Designing a minibinder against an anti-sigma factor antagonist

The target is an anti-sigma factor antagonist from Nocardioidaceae.

Target sequence: MRQSTPVLIEIVPGEPVLLLGGDLDVRSTGELRAAVHDHIRRCGIDRVSPVIIDVSAVRSVDATALKVLAAASRQAQQYGVRVVLRGATPAVRRMLHLTHLIRLIEVEREAVPA

Starting binder sequence: SSKYIKEVKESEDLKDIMEYLEKKLKDDPERLEKFAEWLVDVIEYLKEIEGDPKLRKRIVELLKKYVKKNIDKDVMFIGEKVEKELEAEQ

Predicted structure:
Amino acid sequence: MRQSTPVLIEIVPGEPVLLLGGDLDVRSTGELRAAVHDHIRRCGIDRVSPVIIDVSAVRSVDATALKVLAAASRQAQQYGVRVVLRGATPAVRRMLHLTHLIRLIEVEREAVPA
Amino acid sequence: SSKYIKEVKESEDLKDIMEYLEKKLKDDPERLEKFAEWLVDVIEYLKEIEGDPKLRKRIVELLKKYVKKNIDKDVMFIGEKVEKELEAEQ
Repeated sequence: MRQSTPVLIEIVPGEPVLLLGGDLDVRSTGELRAAVHDHIRRCGIDRVSPVIIDVSAVRSVDATALKVLAAASRQAQQYGVRVVLRGATPAVRRMLHLTHLIRLIEVEREAVPA
Repeated sequence: SSKYIKEVKESEDLKDIMEYLEKKLKDDPERLEKFAEWLVDVIEYLKEIEGDPKLRKRIVELLKKYVKKNIDKDVMFIGEKVEKELEAEQ
């Protein structure tokens, strides 16, 4: 079995972006939930939308972590905030579709022309 | 009258799964509709991996296996079982 990758959760200064990385699973769910909730709440107070959750550095994700993100997206609507996933890897995209969570989480389109 | 059921039945990969579900869940149309909507999302993913027919076939095989074993579970549980088995095969 592969060793777990340390979780990464960072707020990007000056942007409505939360950067996630590593393995997002049951062991990091509490930390993830708290960070996402606080960031969305702050963005709602500041009337910032959309909030970008950048998952390009995420190596693996389980259904529990995706449920946290889906619940956060639902909660964000109560604050007038749209949550959008950026940089979904093939593994993250497969998990979203297989678990039917693609319907609950908006995913940013692939390329933005320069 | 579900457009999702019709759409899944047009898929050669998933038609048999949809027909199985129609038979088993004929008395639970809300649940049947949720399965159909889920399988439409699976079809979208299968289109993204058209260039990997081996993986596509394997996903379909695992879906058949886990749908039959877990028809009383929600679709998220079934999808996660499929993913975990795919990852174990690496």

All structures and binding outcomes here are predictions from modeled interfaces, not measurements.

What do E37R, E48N and L55Y do to the starting binder? Together they are predicted to impair binding. In the binder's third helix, E37 lies against target H100 and forms a salt bridge with R103, while E48 pairs with target R93. Arginine at 37 faces a like charge and only grazes the target, and N48 loses steady contact. A new hydrogen bond from Y55 to target R94 apparently cannot compensate. The starting sequence remains the working design.

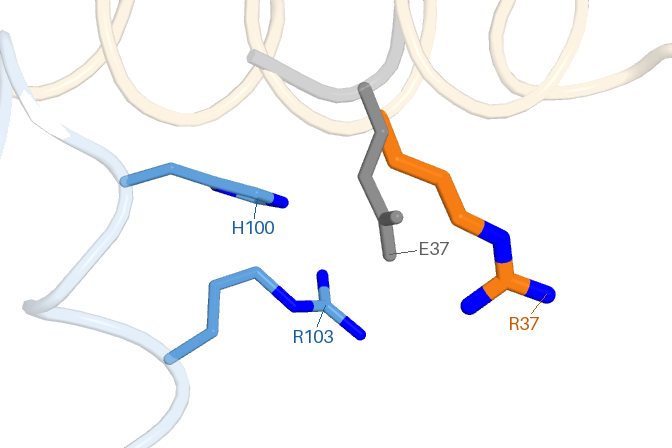
E37R beside target H100 and R103, with the old side chain gray, the new one orange and target residues blue. In every panel, a dashed line is a polar contact in that particular model; some don't hold up in repeat predictions, and the text doesn't count them.

How do D41Y and E48D fare? The predicted effect is roughly neutral, and neither is kept. Binder D41 makes a hydrogen bond to target H100 and a salt bridge to R103; tyrosine trades these for packing against H100, I102 and R103. The shorter D48 loses target R93, and binder E37 lets go of R103, but binder V82 gains contact with target L98. Added packing may offset the lost charge pairs.

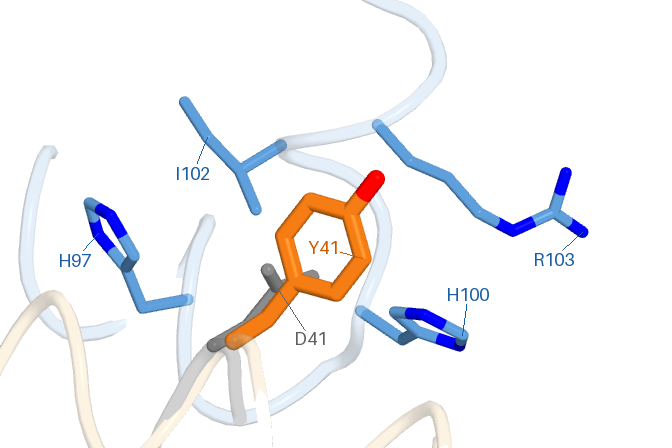
D41Y with target H97, H100, I102 and R103.

What about Y45E with E87Y? Predicted binding is essentially unchanged, so the working design stays. Glutamate at 45 preserves the tyrosine's packing against target R94 and H97, adds a hydrogen bond to H97, and takes over the R93 salt bridge from binder E48. In the fifth helix, Y87 reaches target R2 and S60, but binder E80 now sits near the like-charged target D62. Gains and costs seem to cancel.

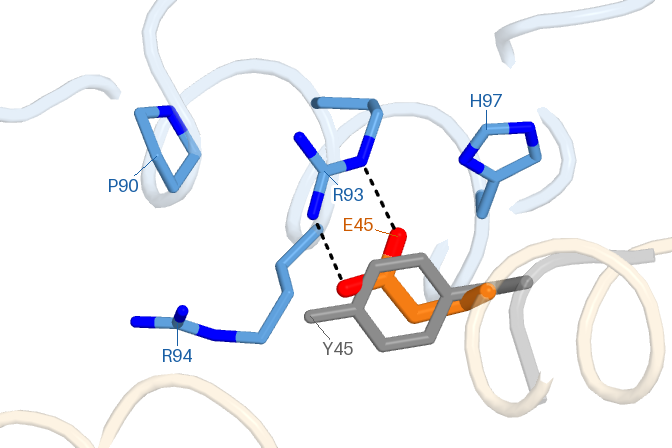
Y45E with target P90, R93, R94 and H97.

What follows from L55K and G79I? The pair is predicted to destabilize the complex severely and is discarded. No reliable bound arrangement emerges, so any explanation rests on the earlier structure. There, binder G79 lies just within reach of target L98 and T99, where a branched side chain may not fit. Lysine at 55 could also bring an unwelcome positive charge near target R94.

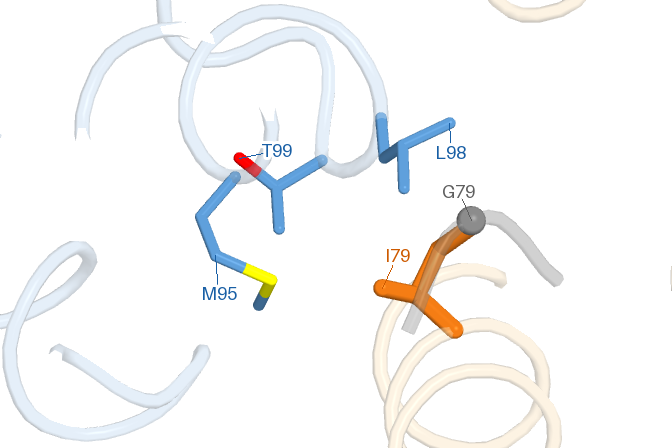
G79I with target M95, L98 and T99.

How does the binder respond to E37L and W38Y? This variant outperforms the working design in silico and replaces it. L37 gives up the salt bridge with target R103 but stays against H100. Y38 retains the tryptophan's hydrogen bond to the backbone of target L98 and its contact with H100, and now packs against L98 too. Binder D41 shifts its packing from target I102 to H100. A snugger fit around L98 and H100 is a plausible cause, though the credit belongs to the pair.

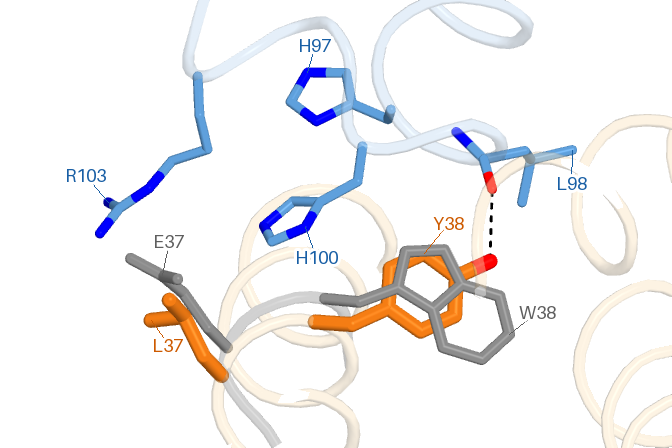
W38Y and E37L with target H97, L98, H100 and R103.

What happens with Y38L, M76L and E83P? The predicted effect is strongly negative, and all three are dropped. The model cannot place this binder with confidence, but each substitution has a possible cost. Leucine at 38 has no side-chain group to hydrogen-bond with the target backbone. Leucine at 76 may not span target A63, K67, T99 and L101 as methionine does. Proline at 83 removes a salt bridge to target R94 and may kink the fifth helix.

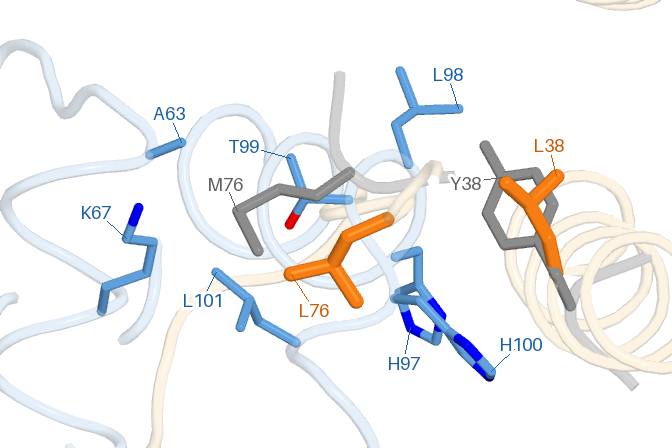
M76L and Y38L, laid onto the earlier design's pose, with target A63, K67, H97, L98, T99, H100 and L101.

What is the effect of L37E together with K64M? The variant underperforms in silico and is not kept. Glutamate at 37 restores the salt bridge with target R103 but loses the leucine's packing on H100. Binder position 64 has no steady target contact in either form, which points to position 37, although an effect on the binder's fold is possible. Here, nonpolar contact with the histidine ring seems worth more than the charge pair.

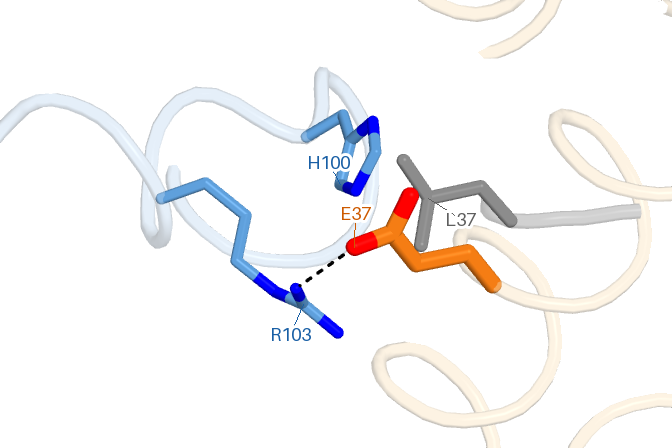
L37E with target H100 and R103.

Where do V75P and M76Y lead? They are predicted to boost binding, and both enter the working design. In the fifth helix, Y76 covers the same target patch as methionine, comprising A63, K67, T99 and L101, and adds hydrogen bonds to the backbone at A63 and T64. P75 gives up the valine's contact with target H100 and only brushes L98 and T99. Tyrosine's combination of a broad ring and a hydroxyl is the likelier source of the gain, but the substitutions are not tested separately.

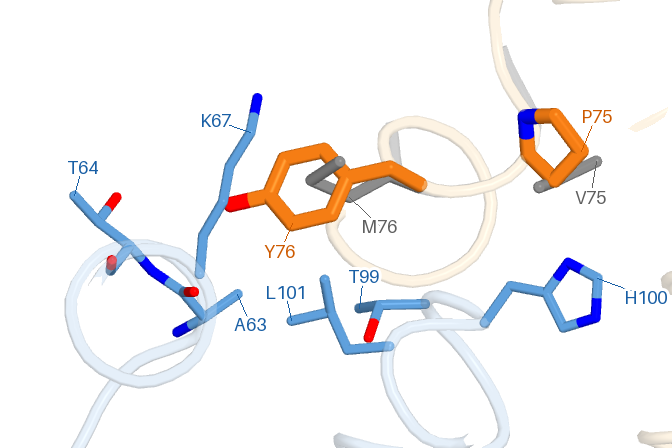
M76Y and V75P with target A63, T64, K67, T99, H100 and L101.

How do Y45N, P75M and Y76E compare with this working design? They are predicted to diminish binding sharply and are set aside. With no dependable model of the complex, only the earlier contacts offer clues. Both binder tyrosines are removed, one from target R94 and H97, the other from the patch around target A63 and L101. Their smaller, polar replacements probably cover these surfaces poorly. The part played by M75 is unclear.

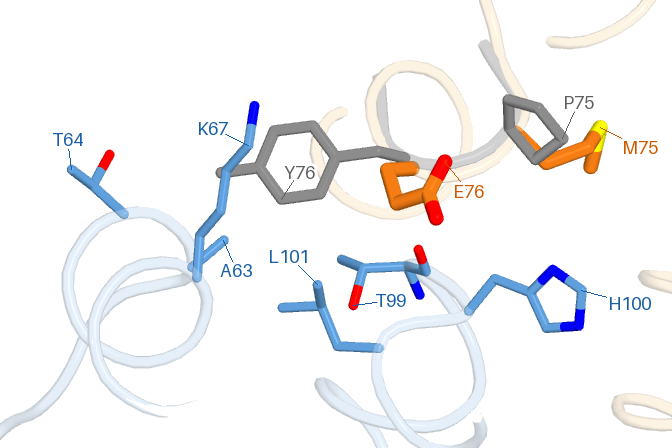
Y76E and P75M, laid onto the earlier design's pose, with target A63, T64, K67, T99, H100 and L101.

What comes of pairing Y38L with D41E? The predicted effect is negative by a wide margin, so the working design stands. The binder's placement becomes uncertain. Leucine again removes the group that hydrogen-bonds to the backbone of target L98. E41 keeps its charge, but its extra length may disturb the contacts with target H100 and R103. Since even tyrosine is tolerated at 41 in the second trial, suspicion falls more on position 38.

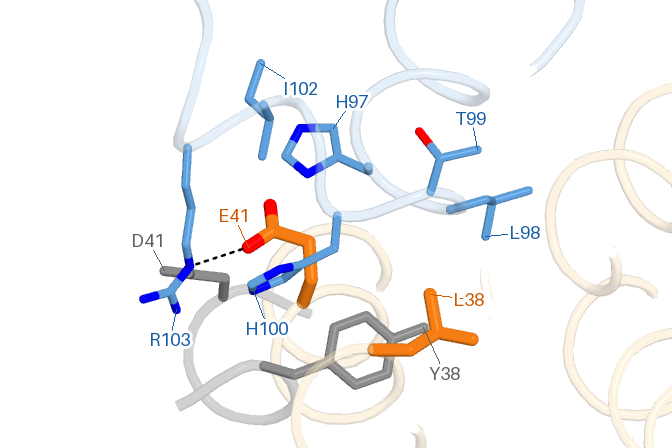
D41E and Y38L with target H97, L98, T99, H100, I102 and R103.

What do I17V, E48G and R56A bring? They are predicted to stabilize the complex, and all three carry forward. The contacts do not explain the gain: binder positions 17 and 56 have no steady contact with the target before or after, and G48 loses the salt bridge to target R93. A change in how the binder's helices settle together is possible. At the least, that salt bridge appears dispensable.

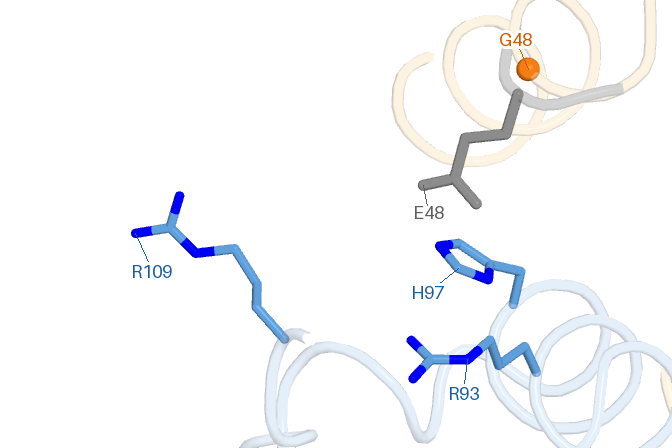
E48G with target R93, H97 and R109.

How does Y45D combined with Q90F turn out? It is predicted to impair binding severely, and neither substitution is retained. No convincing complex is modeled. Q90, at the binder's tail, only skims target R94, whereas Y45 rests on R94 and H97 and is the likelier source of the loss. Glutamate is tolerated at 45 in the third trial, so negative charge alone is a poor explanation. Aspartate, like asparagine, may be too short to maintain the packing.

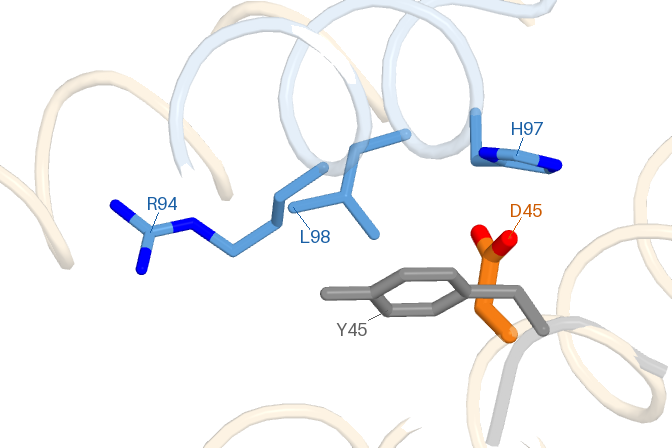
Y45D, laid onto the earlier design's pose, with target R94, H97 and L98.

What if the binder takes Y76L and G79Q? It underperforms badly in silico, leaving the working design unchanged. The bound position is unresolved, and either substitution could be responsible. Leucine lacks the reach and the hydroxyl that let Y76 hydrogen-bond to the backbone of target A63. Glutamine at 79 introduces bulk where glycine allows the fifth helix to lie close to target L98 and T99.

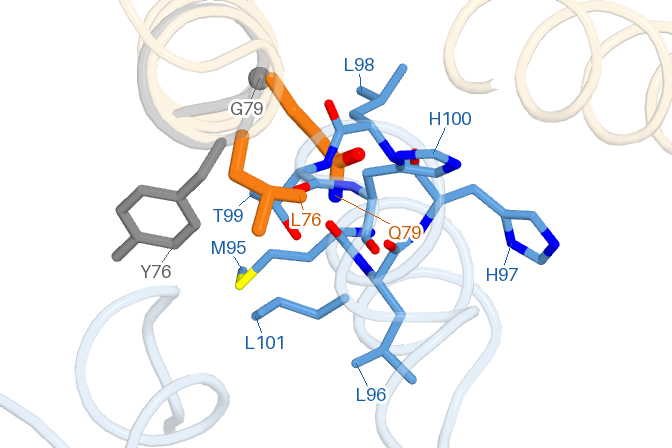
Y76L and G79Q, laid onto the earlier design's pose, with target residues M95 through L101.

What results from S1P and Y76E? The pair is predicted to diminish binding greatly and is rejected. Binder residue 1 makes no steady target contact either way, so position 76 is the probable cause. E76 retains contact only with target T99, losing the packing on A63, K67 and L101 and the backbone hydrogen bond. Although target K67 is positive, no salt bridge forms. This patch seems to prefer a long, largely nonpolar side chain.

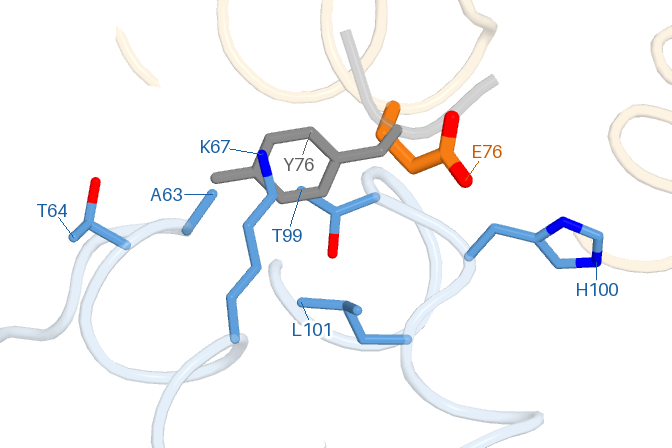
Y76E with target A63, T64, K67, T99, H100 and L101.

How do G79W and L86Q perform? They are predicted to destabilize the complex greatly, and both are left behind. The model finds no trustworthy fit. Tryptophan at 79 probably crowds target L98 and T99, while Q86 alters a side chain that packs on target R94. Isoleucine, glutamine and tryptophan at 79 all accompany large predicted losses, suggesting a tight space, although each comes with another substitution.

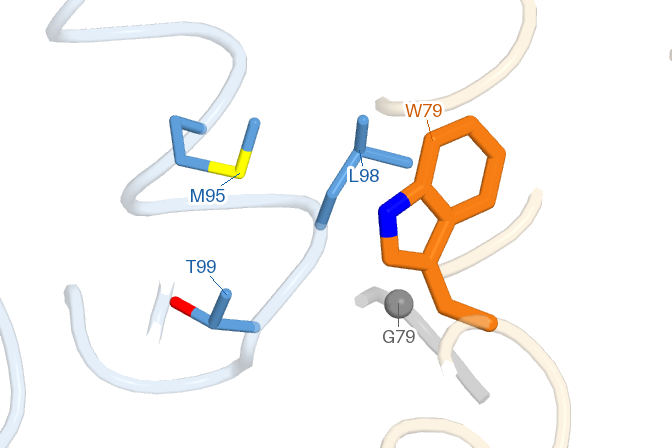
G79W with target M95, L98 and T99.

What do Y38F and L86V do? Their predicted effect is strongly negative, and neither is adopted. The complex cannot be modeled reliably. Phenylalanine keeps the ring at 38 but lacks the hydroxyl that bonds to the backbone of target L98. Tryptophan and tyrosine can both donate that hydrogen bond, whereas leucine and phenylalanine cannot, which fits the pattern of outcomes. Still, the shorter V86 may contribute by losing its hold on target R94.

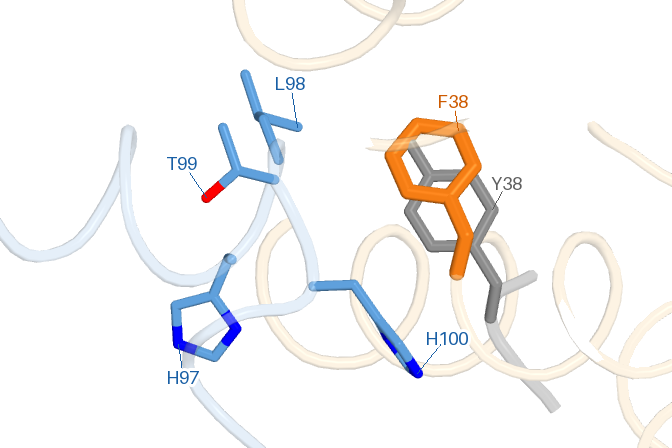
Y38F with target H97, L98, T99 and H100.

What happens with I59A and E80K? They are predicted to improve binding and join the working design. A59, in the fourth helix, loses slight contact with target R94 and L98, while K80 packs on target A63 as glutamate does. The third helix also rearranges its contacts: binder D41 and E44 meet target H97, Y45 moves from H97 to L98, and packing of Y38 on L98 and D41 on H100 is lost. Lysine may suit the nearby acidic target D62, though no salt bridge appears, or alanine may let the helices resettle.

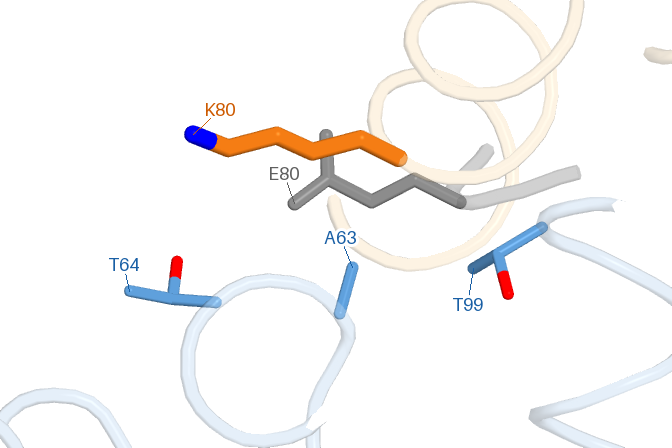
E80K with target A63, T64 and T99.

This design is the best overall, with a confidently modeled interface, and it far outperforms the starting binder in silico. It carries I17V, E37L, W38Y, E48G, R56A, I59A, V75P, M76Y and E80K.

Final binder sequence: SSKYIKEVKESEDLKDVMEYLEKKLKDDPERLEKFALYLVDVIEYLKGIEGDPKLAKRAVELLKKYVKKNIDKDPYFIGKKVEKELEAEQ

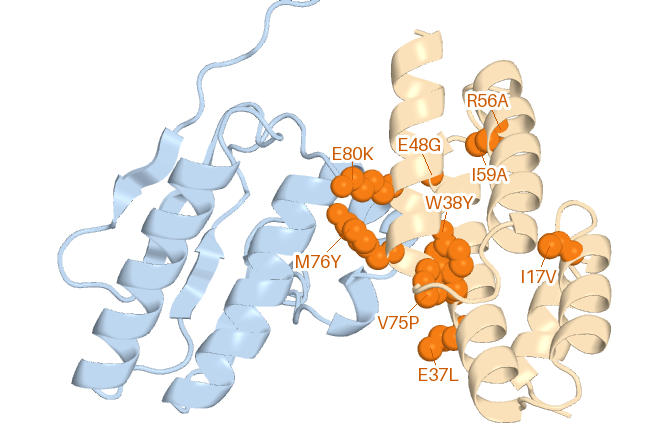
The whole final complex, with the target pale blue, the binder pale orange and side chains that differ from the start as orange spheres.

The predictions favor a binder whose third and fifth helices pack around target R94 to R103 and the adjoining patch at A63 and K67. Because substitutions come in groups, the preferences at single positions remain inferences. The clearest are for aromatic side chains that also hydrogen-bond to the target backbone: binder Y38 at target L98, and Y76 at target A63, where its ring also covers K67, T99 and L101.

Around these, the predictions favor leucine at binder position 37 against target H100, and a side chain at 45 long enough to pack on target R94, such as tyrosine or glutamate. Binder D41 links target H100 and R103, though tyrosine is tolerated there. Binder P75, K80, V82 and E83 complete the interface, with E83 still close to the like-charged target D62. Glycine is best retained at 79. The predictions argue against bulk at that position, loss of the hydrogen-bond donor at 38, short polar residues at 45, and leucine or glutamate at 76. Salt bridges from binder positions 37 and 48 appear expendable, and should not be pursued at the expense of close packing.